# Substitutions in a nanobody against a DUF4224 domain-containing protein

The target is a DUF4224 domain-containing protein.

Target sequence: MSIVTNEQLVELTGGLTQGAAQKRWIKKALGIDAPRKVDGHPLLTWEQVNREPGTQQRRTAPKWKNAA

Starting nanobody, numbered sequentially along the chain: QVQLQESGGGLVQAGGSLRLSCAASGRVFSLRNVGWFRQAPGKEREFVATINVISGTTYYTDSVKGRFTISRDNAKNTVYLQMNSLKPDDTAVYYCAAVLVPLRDVRSEEVYPYWGQGTQVTVSS

Structure prediction before any mutation:
Amino acid sequence: MSIVTNEQLVELTGGLTQGAAQKRWIKKALGIDAPRKVDGHPLLTWEQVNREPGTQQRRTAPKWKNAA
Amino acid sequence: QVQLQESGGGLVQAGGSLRLSCAASGRVFSLRNVGWFRQAPGKEREFVATINVISGTTYYTDSVKGRFTISRDNAKNTVYLQMNSLKPDDTAVYYCAAVLVPLRDVRSEEVYPYWGQGTQVTVSS
């Protein structure tokens, strides 16, 4: 349901700012051929990013703690 | 916005052991996988092992299975690679790498956006 924002795409890809580069990364990393939005950046949902075989999302999965 | 720092490399005799550490800092709450790659002189960098830091699931390249163990300490934001029964062929610079999404292919270095600077491991015969 929720869309990965363009700012979030930059963070996920480690700094890629061009939509074509982001799309290639998404295909390689997630196996998803994301269509482009009107602005040229890939249309990706958090449901797609978090999809695991046999598992649906839970917002509160255990997290690695901040630096101690 | 994740920084990775490896430590624990050094010179060790064949058959010996080393434990590498990868300390993560910055926006570490988003990390999904932390893994190890290595590059021997004159060779391409190759995948060694990875751990999903949320689930604890591990994956190893075949040549290290049974000898290397990857683990995590979530309280310290640190991933370890315990390397036992070391061979001269394990000589390489070992790199820690991290990604913020669940990977389809955990072995491909292109999909890990965050990297440490590397630590040298030398196994003498």

All structures and effects described here come from computation, and none has been measured experimentally.

## 1. Positions 31 and 100

The first variant changes the nanobody's leucine 31 to phenylalanine in CDR1 and leucine 100 to proline in CDR3. The starting design has no reliable pose, so neither leucine has known contacts.

Predicted binding is essentially unchanged. The pose remains uncertain, and the starting design stays as the template.

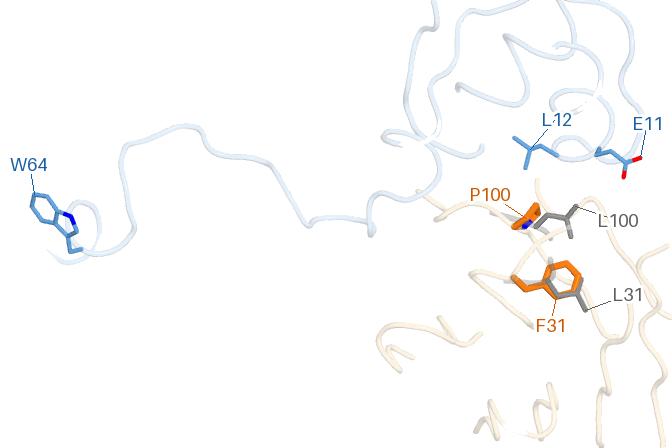
Leucine 31 to phenylalanine and leucine 100 to proline, with old side chains gray, new ones orange and the target's Glu11, Leu12 and Trp64 blue. Only one of the repeated predictions is pictured each time, with dashes for its possible hydrogen bonds; some don't hold up in repeat predictions, and the text doesn't count them.

## 2. Position 102

Next comes proline 102 to asparagine in CDR3, again with no dependable contacts to start from.

Predicted affinity is much higher, and this variant becomes the template. Asn102 hydrogen-bonds to the backbone of the target's Asn50. Proline restricts the chain and cannot donate a hydrogen bond, so asparagine probably helps both by freeing the loop and by anchoring it.

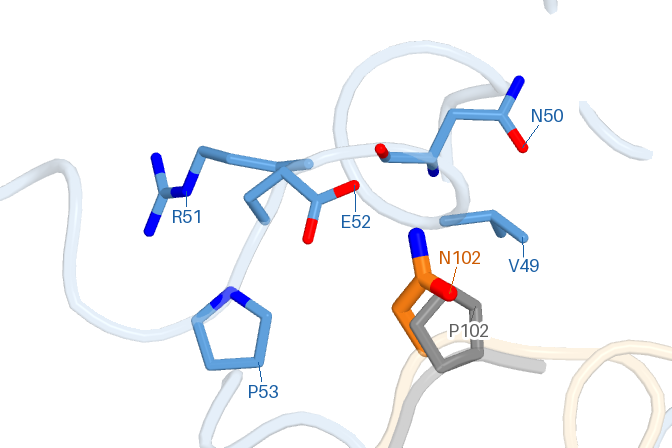
Proline 102 to asparagine beside target residues Val49 through Pro53.

## 3. Position 114

This variant changes tyrosine 114 to histidine in CDR3. The tyrosine hydrogen-bonds to the backbone of the target's Glu11 and rests against its Gly14.

The result is a large predicted loss. His114 keeps the hydrogen bond but loses the glycine contact, while Asn102 adds a backbone hydrogen bond with the target's Val49. The smaller ring may cover this surface less well, though that hardly explains so large a drop.

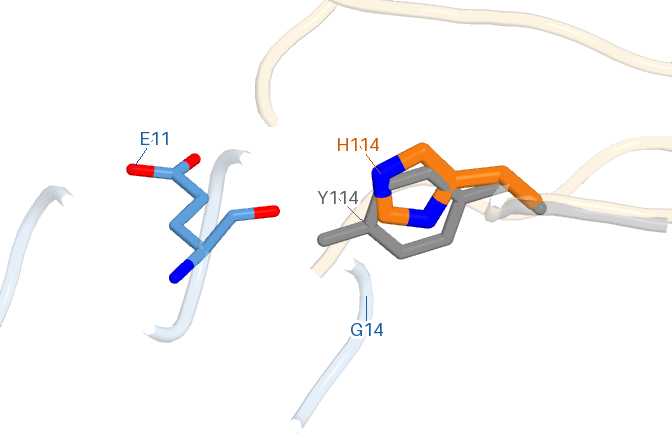
Tyrosine 114 to histidine near the target's Glu11 and Gly14.

## 4. Positions 103 and 114

Leucine 103 to threonine accompanies tyrosine 114 to histidine, both in CDR3. Leu103 lies against the target's Ala29, and Tyr114 meets its Glu11 and Gly14.

Predicted binding is much weaker. The pose shifts, and His114 again misses the glycine. Thr103 keeps the alanine contact and hydrogen-bonds to its backbone, but Arg104 loses its own bond there. Asp105 gains a salt bridge with the target's Lys28. Histidine alone was already costly, and threonine does not rescue it.

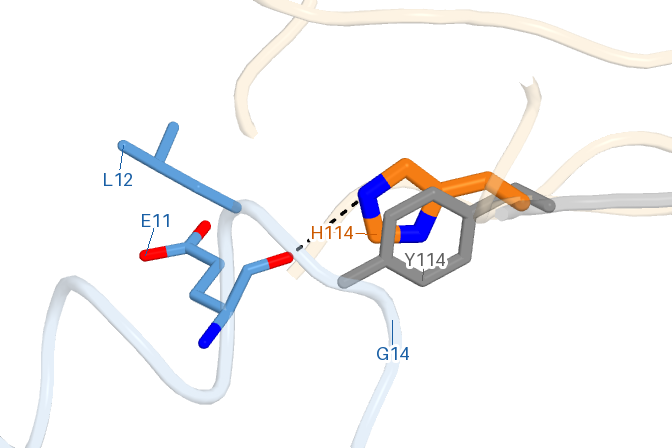
Tyrosine 114 to histidine with the target's Glu11, Leu12 and Gly14.

## 5. Positions 102, 104 and 114

CDR3 receives asparagine 102 to aspartate, arginine 104 to glutamate and tyrosine 114 to phenylalanine. On the target, Asn102 bonds to the Asn50 backbone, Arg104 bonds to the Ala29 backbone and touches Gly31, and Tyr114 meets Glu11 and Gly14.

The predicted effect is negative. Asp102 and Phe114 lose their hydrogen bonds, as expected when donor groups are removed. Glu104 keeps its backbone bond, touches the target's Leu30 and pairs with its Arg51. The lost bonds may outweigh that salt bridge, but the effects cannot be separated.

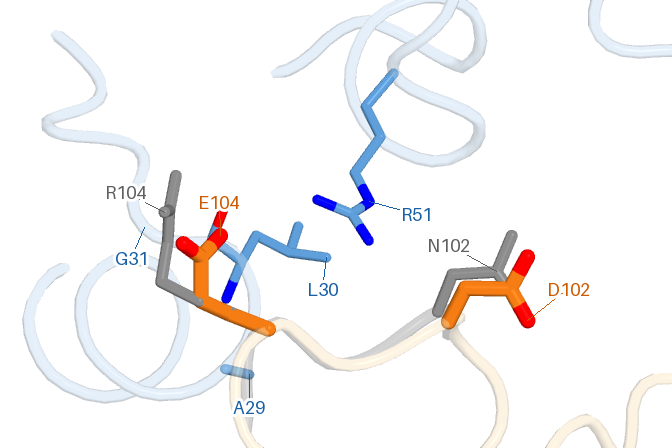
Asparagine 102 to aspartate and arginine 104 to glutamate, overlaid near the target's Ala29, Leu30, Gly31 and Arg51.

## 6. Positions 100 and 101

Here CDR3 takes leucine 100 to phenylalanine and valine 101 to phenylalanine. Leu100 contacts the target's Glu11 and Leu12, while Val101 nestles among its Leu12, Trp25, Leu30 and Val49.

Predicted affinity is far lower, and no reliable pose emerges. Both rings are hydrophobic, but one or both may be too bulky for this patch between helices.

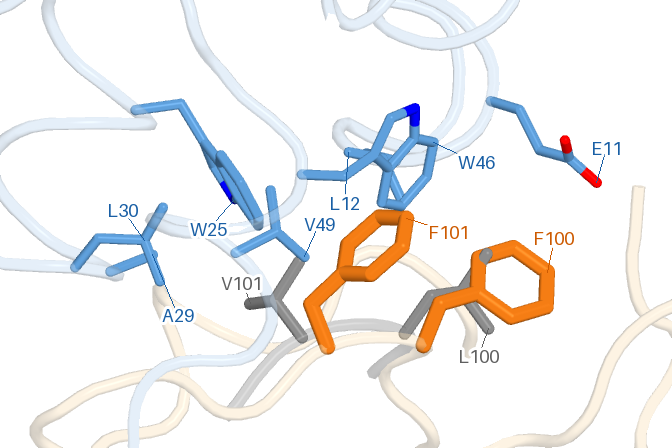
Leucine 100 to phenylalanine and valine 101 to phenylalanine on the template's pose, near the target's Leu12, Trp25, Leu30 and Val49.

## 7. Positions 100 and 114

This variant pairs leucine 100 to isoleucine with tyrosine 114 to proline. Both original residues contact the target's Glu11, with Leu100 also reaching its Leu12 and Tyr114 its Gly14.

The predicted effect is strongly negative, and the pose becomes uncertain. Proline removes the aromatic ring and constrains the backbone, making it a plausible cause, though isoleucine's different branching could contribute.

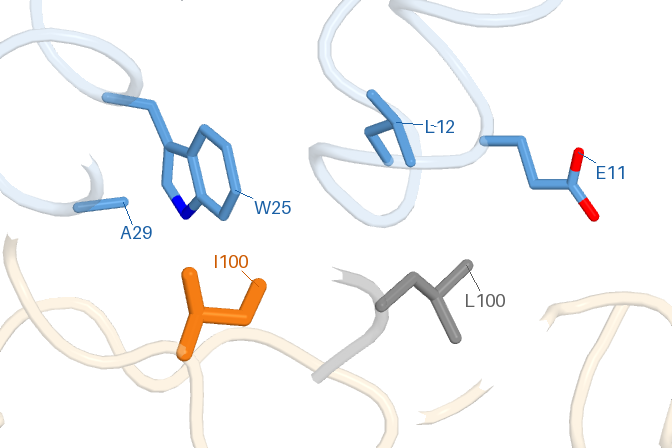
Leucine 100 to isoleucine on the template's pose, with the target's Glu11, Leu12, Trp25 and Ala29.

## 8. Position 27

In CDR1, the substitution is arginine 27 to histidine. The arginine lies against the target's Glu11 and forms a salt bridge with it.

Predicted affinity barely moves, so the template stays. His27 still touches the glutamate and hydrogen-bonds to it, suggesting that a polar partner can stand in for a charged one.

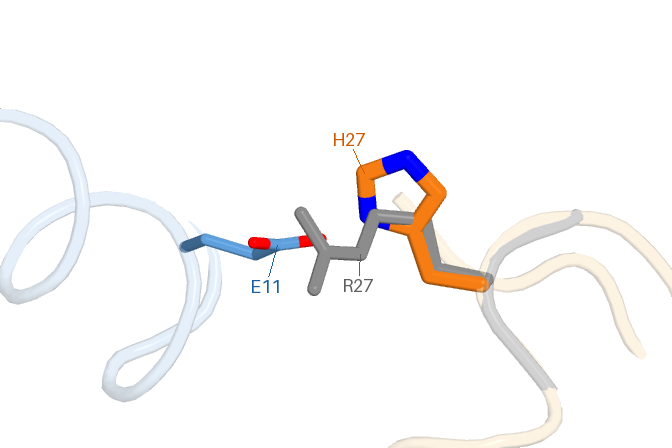
Arginine 27 to histidine, overlaid beside the target's Glu11.

## 9. Positions 57 and 108

This variant combines threonine 57 to arginine in CDR2 with serine 108 to aspartate in CDR3. Neither original residue contacts the target consistently.

There is a predicted gain, and both substitutions enter the template. The pose shifts and Asp108 forms a salt bridge with the target's Lys28, while Arg57 has no stable partner. The charge pair may help, but neither substitution is tested alone.

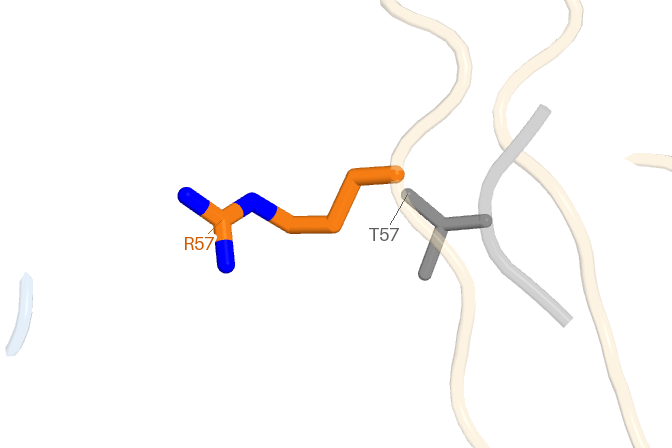
Threonine 57 to arginine, with no target residue near enough to show.

## 10. Position 113

The next substitution is proline 113 to isoleucine in CDR3. The proline sits against the target's Thr13 and Gly14.

The predicted effect is neutral, and the template is kept. Ile113 retains those contacts and, along with Val111, now reaches the target's Trp25. However, Gln1 and Tyr114 lose their hydrogen bonds to the target's Glu11, and Tyr114 leaves its Gly14. The gains and losses seem to cancel.

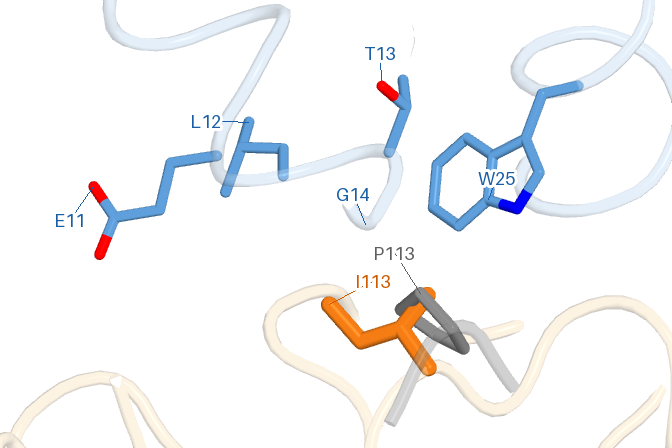
Proline 113 to isoleucine with target residues Glu11 through Gly14 and Trp25.

## 11. Positions 105, 106 and 111

CDR3 takes aspartate 105 to asparagine, valine 106 to isoleucine and valine 111 to leucine. Only Val111 has consistent contacts, with the target's Lys28 and Ala29.

Predicted binding is weaker. Leu111 keeps those contacts, Ile106 finds none, and Asn105 hydrogen-bonds to the lysine's backbone. Meanwhile, Asp108 loses its salt bridge and Glu110 its packing with that lysine, which may contribute to the decline.

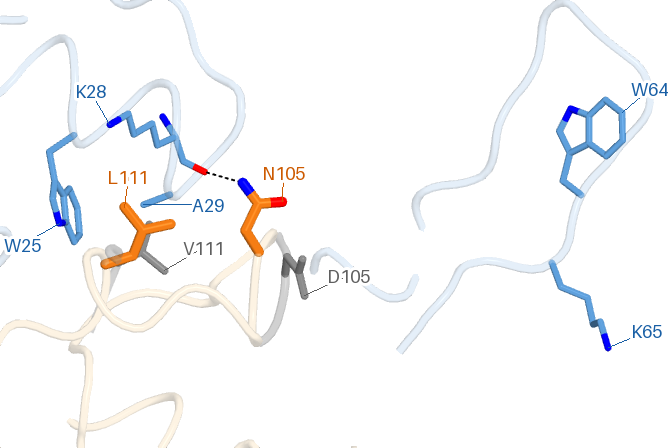
Aspartate 105 to asparagine and valine 111 to leucine near the target's Trp25, Lys28 and Ala29.

## 12. Positions 32, 100 and 111

Arginine 32 to glutamine in CDR1 joins leucine 100 to asparagine and valine 111 to aspartate in CDR3. Arg32 hydrogen-bonds to the target's Asn50, Leu100 touches its Glu11 and Leu12, and Val111 its Lys28 and Ala29.

A large predicted loss follows, with no dependable pose. Polar groups are costly to bury, so replacing the hydrophobic residues is a likely cause, although losing the arginine may also matter.

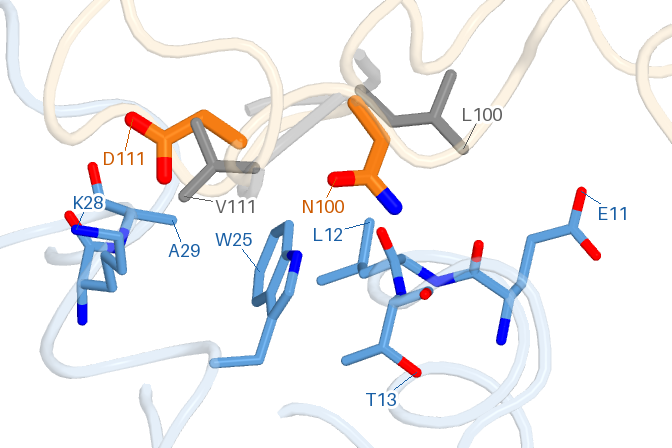
Leucine 100 to asparagine and valine 111 to aspartate on the template's pose, near the target's Glu11, Leu12, Lys28 and Ala29.

## 13. Positions 53 and 105

This variant changes valine 53 to leucine in CDR2 and aspartate 105 to asparagine in CDR3. Neither position has a lasting target contact.

Predicted affinity is lower. The pose shifts, but neither new residue engages the target, so the contacts leave the result unexplained.

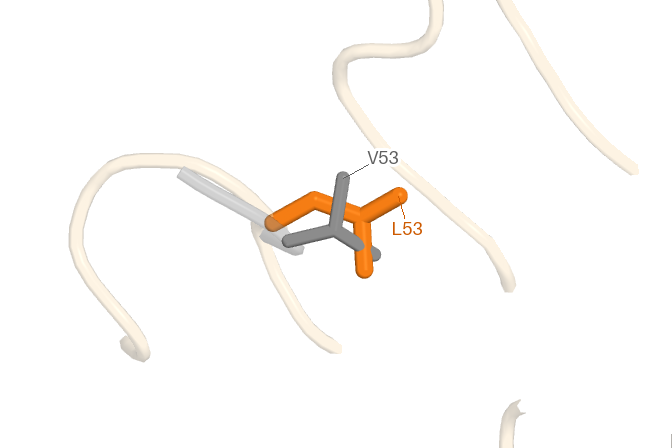
Valine 53 to leucine, overlaid with no target residue close enough to draw.

## 14. Positions 99, 102 and 103

The CDR3 substitutions are valine 99 to isoleucine, asparagine 102 to aspartate and leucine 103 to lysine. Val99 grazes the target's Trp25, Asn102 bonds to its Asn50 backbone, and Leu103 rests on its Ala29.

Predicted binding is far weaker, and the pose cannot be assigned reliably. Aspartate lacks asparagine's donor group, and lysine brings charge to a nonpolar contact. Any of the three changes could contribute.

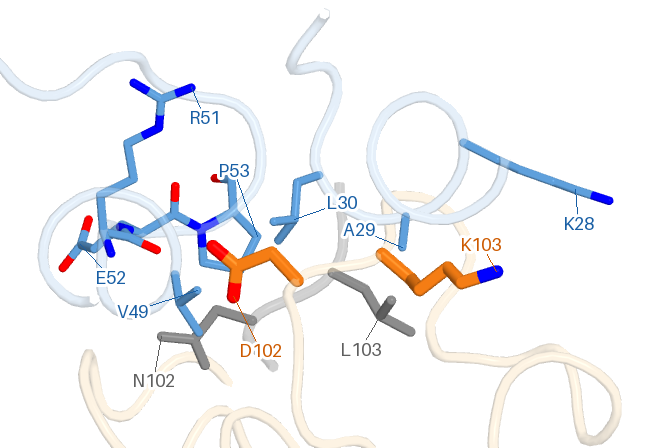
Asparagine 102 to aspartate and leucine 103 to lysine near the target's Lys28, Ala29, Val49 and Glu52.

## 15. Positions 104 and 111

Here CDR3 carries arginine 104 to serine and valine 111 to alanine. Arg104 makes a backbone hydrogen bond with the target's Ala29 and lies against its Leu30. Val111 touches the target's Lys28 and Ala29.

The variant shows a predicted loss. Ser104 keeps the backbone bond and adds another hydrogen bond to Ala29, but gives up Leu30, while Ala111 no longer reaches Lys28. The smaller side chains probably sacrifice useful packing, even though Pro113 now touches the target's Trp25.

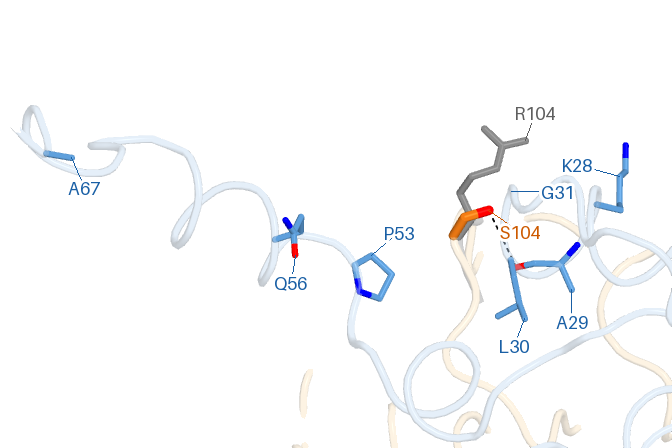
Arginine 104 to serine with the target's Ala29, Leu30, Gly31 and Pro53.

## 16. Positions 52, 104 and 105

Asparagine 52 to tyrosine in CDR2 comes with arginine 104 to valine and aspartate 105 to asparagine in CDR3. Only Arg104 has consistent contacts, with the target's Ala29 backbone and Leu30.

Predicted binding is stronger, and this variant becomes the template. Tyr52 lies against the target's Glu52 and Pro53. Val104 keeps the arginine's contacts and also reaches Pro53, while Asn105 only brushes the target. Ser55 gains a backbone hydrogen bond to the target's Glu52.

Packing around this target loop plausibly drives the gain, though no substitution is isolated. The gain comes despite Asp108 losing its salt bridge and Glu110 its packing with the target's Lys28, and Tyr114 leaving its Gly14.

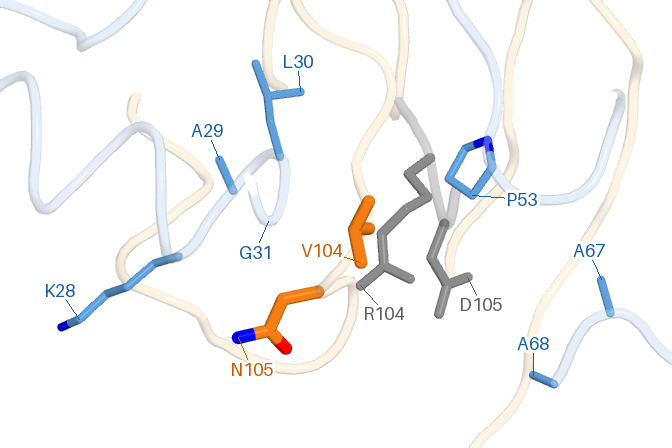
Arginine 104 to valine and aspartate 105 to asparagine near the target's Lys28, Ala29, Leu30 and Pro53.

## 17. Position 28

This variant changes valine 28 to threonine in CDR1, where the valine has no persistent target contact.

Predicted affinity is about the same, and the template stands. Thr28 also stays clear of the target, and its similar size probably makes it easy to accommodate.

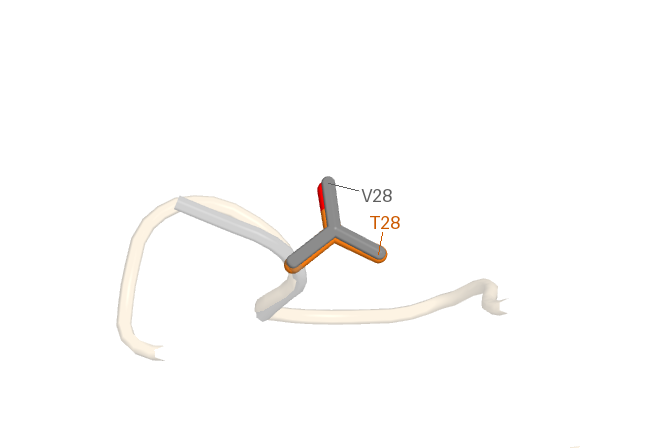
Valine 28 to threonine, with no target residue within drawing range.

## 18. Positions 111 and 113

CDR3 takes valine 111 to leucine and proline 113 to isoleucine. Val111 contacts the target's Lys28 and Ala29, and Pro113 its Thr13 and Gly14.

There is no clear predicted change, so neither is adopted. Both new residues keep those contacts and reach the target's Trp25. Gln1, Arg27 and Tyr114 each lose an interaction with its Glu11, apparently offsetting the extra packing.

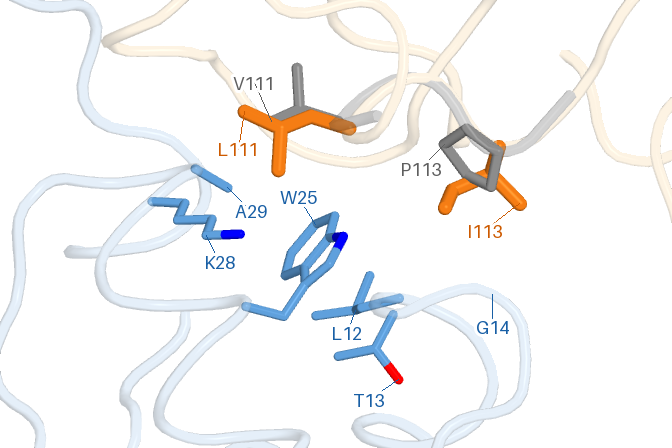
Valine 111 to leucine and proline 113 to isoleucine, overlaid near the target's Thr13, Gly14, Trp25, Lys28 and Ala29.

## The final design and what the target favors

Variant 16 is the best overall, with a confidently modelled interface and much higher predicted affinity than the start. It carries the substitutions Tyr52, Arg57, Asn102, Val104, Asn105 and Asp108.

Final sequence: QVQLQESGGGLVQAGGSLRLSCAASGRVFSLRNVGWFRQAPGKEREFVATIYVISGRTYYTDSVKGRFTISRDNAKNTVYLQMNSLKPDDTAVYYCAAVLVNLVNVRDEEVYPYWGQGTQVTVSS

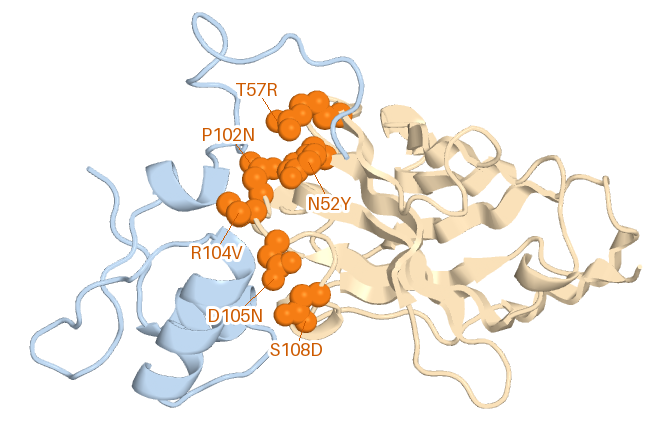
The final complex, with the target pale blue, the nanobody pale orange and side chains that differ from the start as orange spheres.

The predictions favor an interface carried by CDR3. Aliphatic residues at 99 to 101, 103 and 111 cover the target's helical surface around Leu12, Trp25, Ala29 and Leu30. Asparagine at 102 gives the clearest single predicted gain, and in the final model it bonds to the backbone of the target's Val49 and Asn50. Position 104 appears to suit a residue that packs on the target's Leu30 and Pro53 while keeping the backbone bond to its Ala29.

Around this core, the models favor tyrosine at 114 and a hydrogen-bond donor at 27 facing the target's Glu11. Arg32 bonds to the target's Asn50, and Glu110 forms a salt bridge with its Lys28. In CDR2, Tyr52, Ser55 and Arg57 engage the target's Glu52–Pro53 loop, with the arginine now pairing with the glutamate.

The predictions argue against proline at 102 and histidine at 114. From combined substitutions, and so with less certainty, they also disfavor aspartate at 102, aromatic bulk at 100 and 101, and polar or charged residues in the hydrophobic core.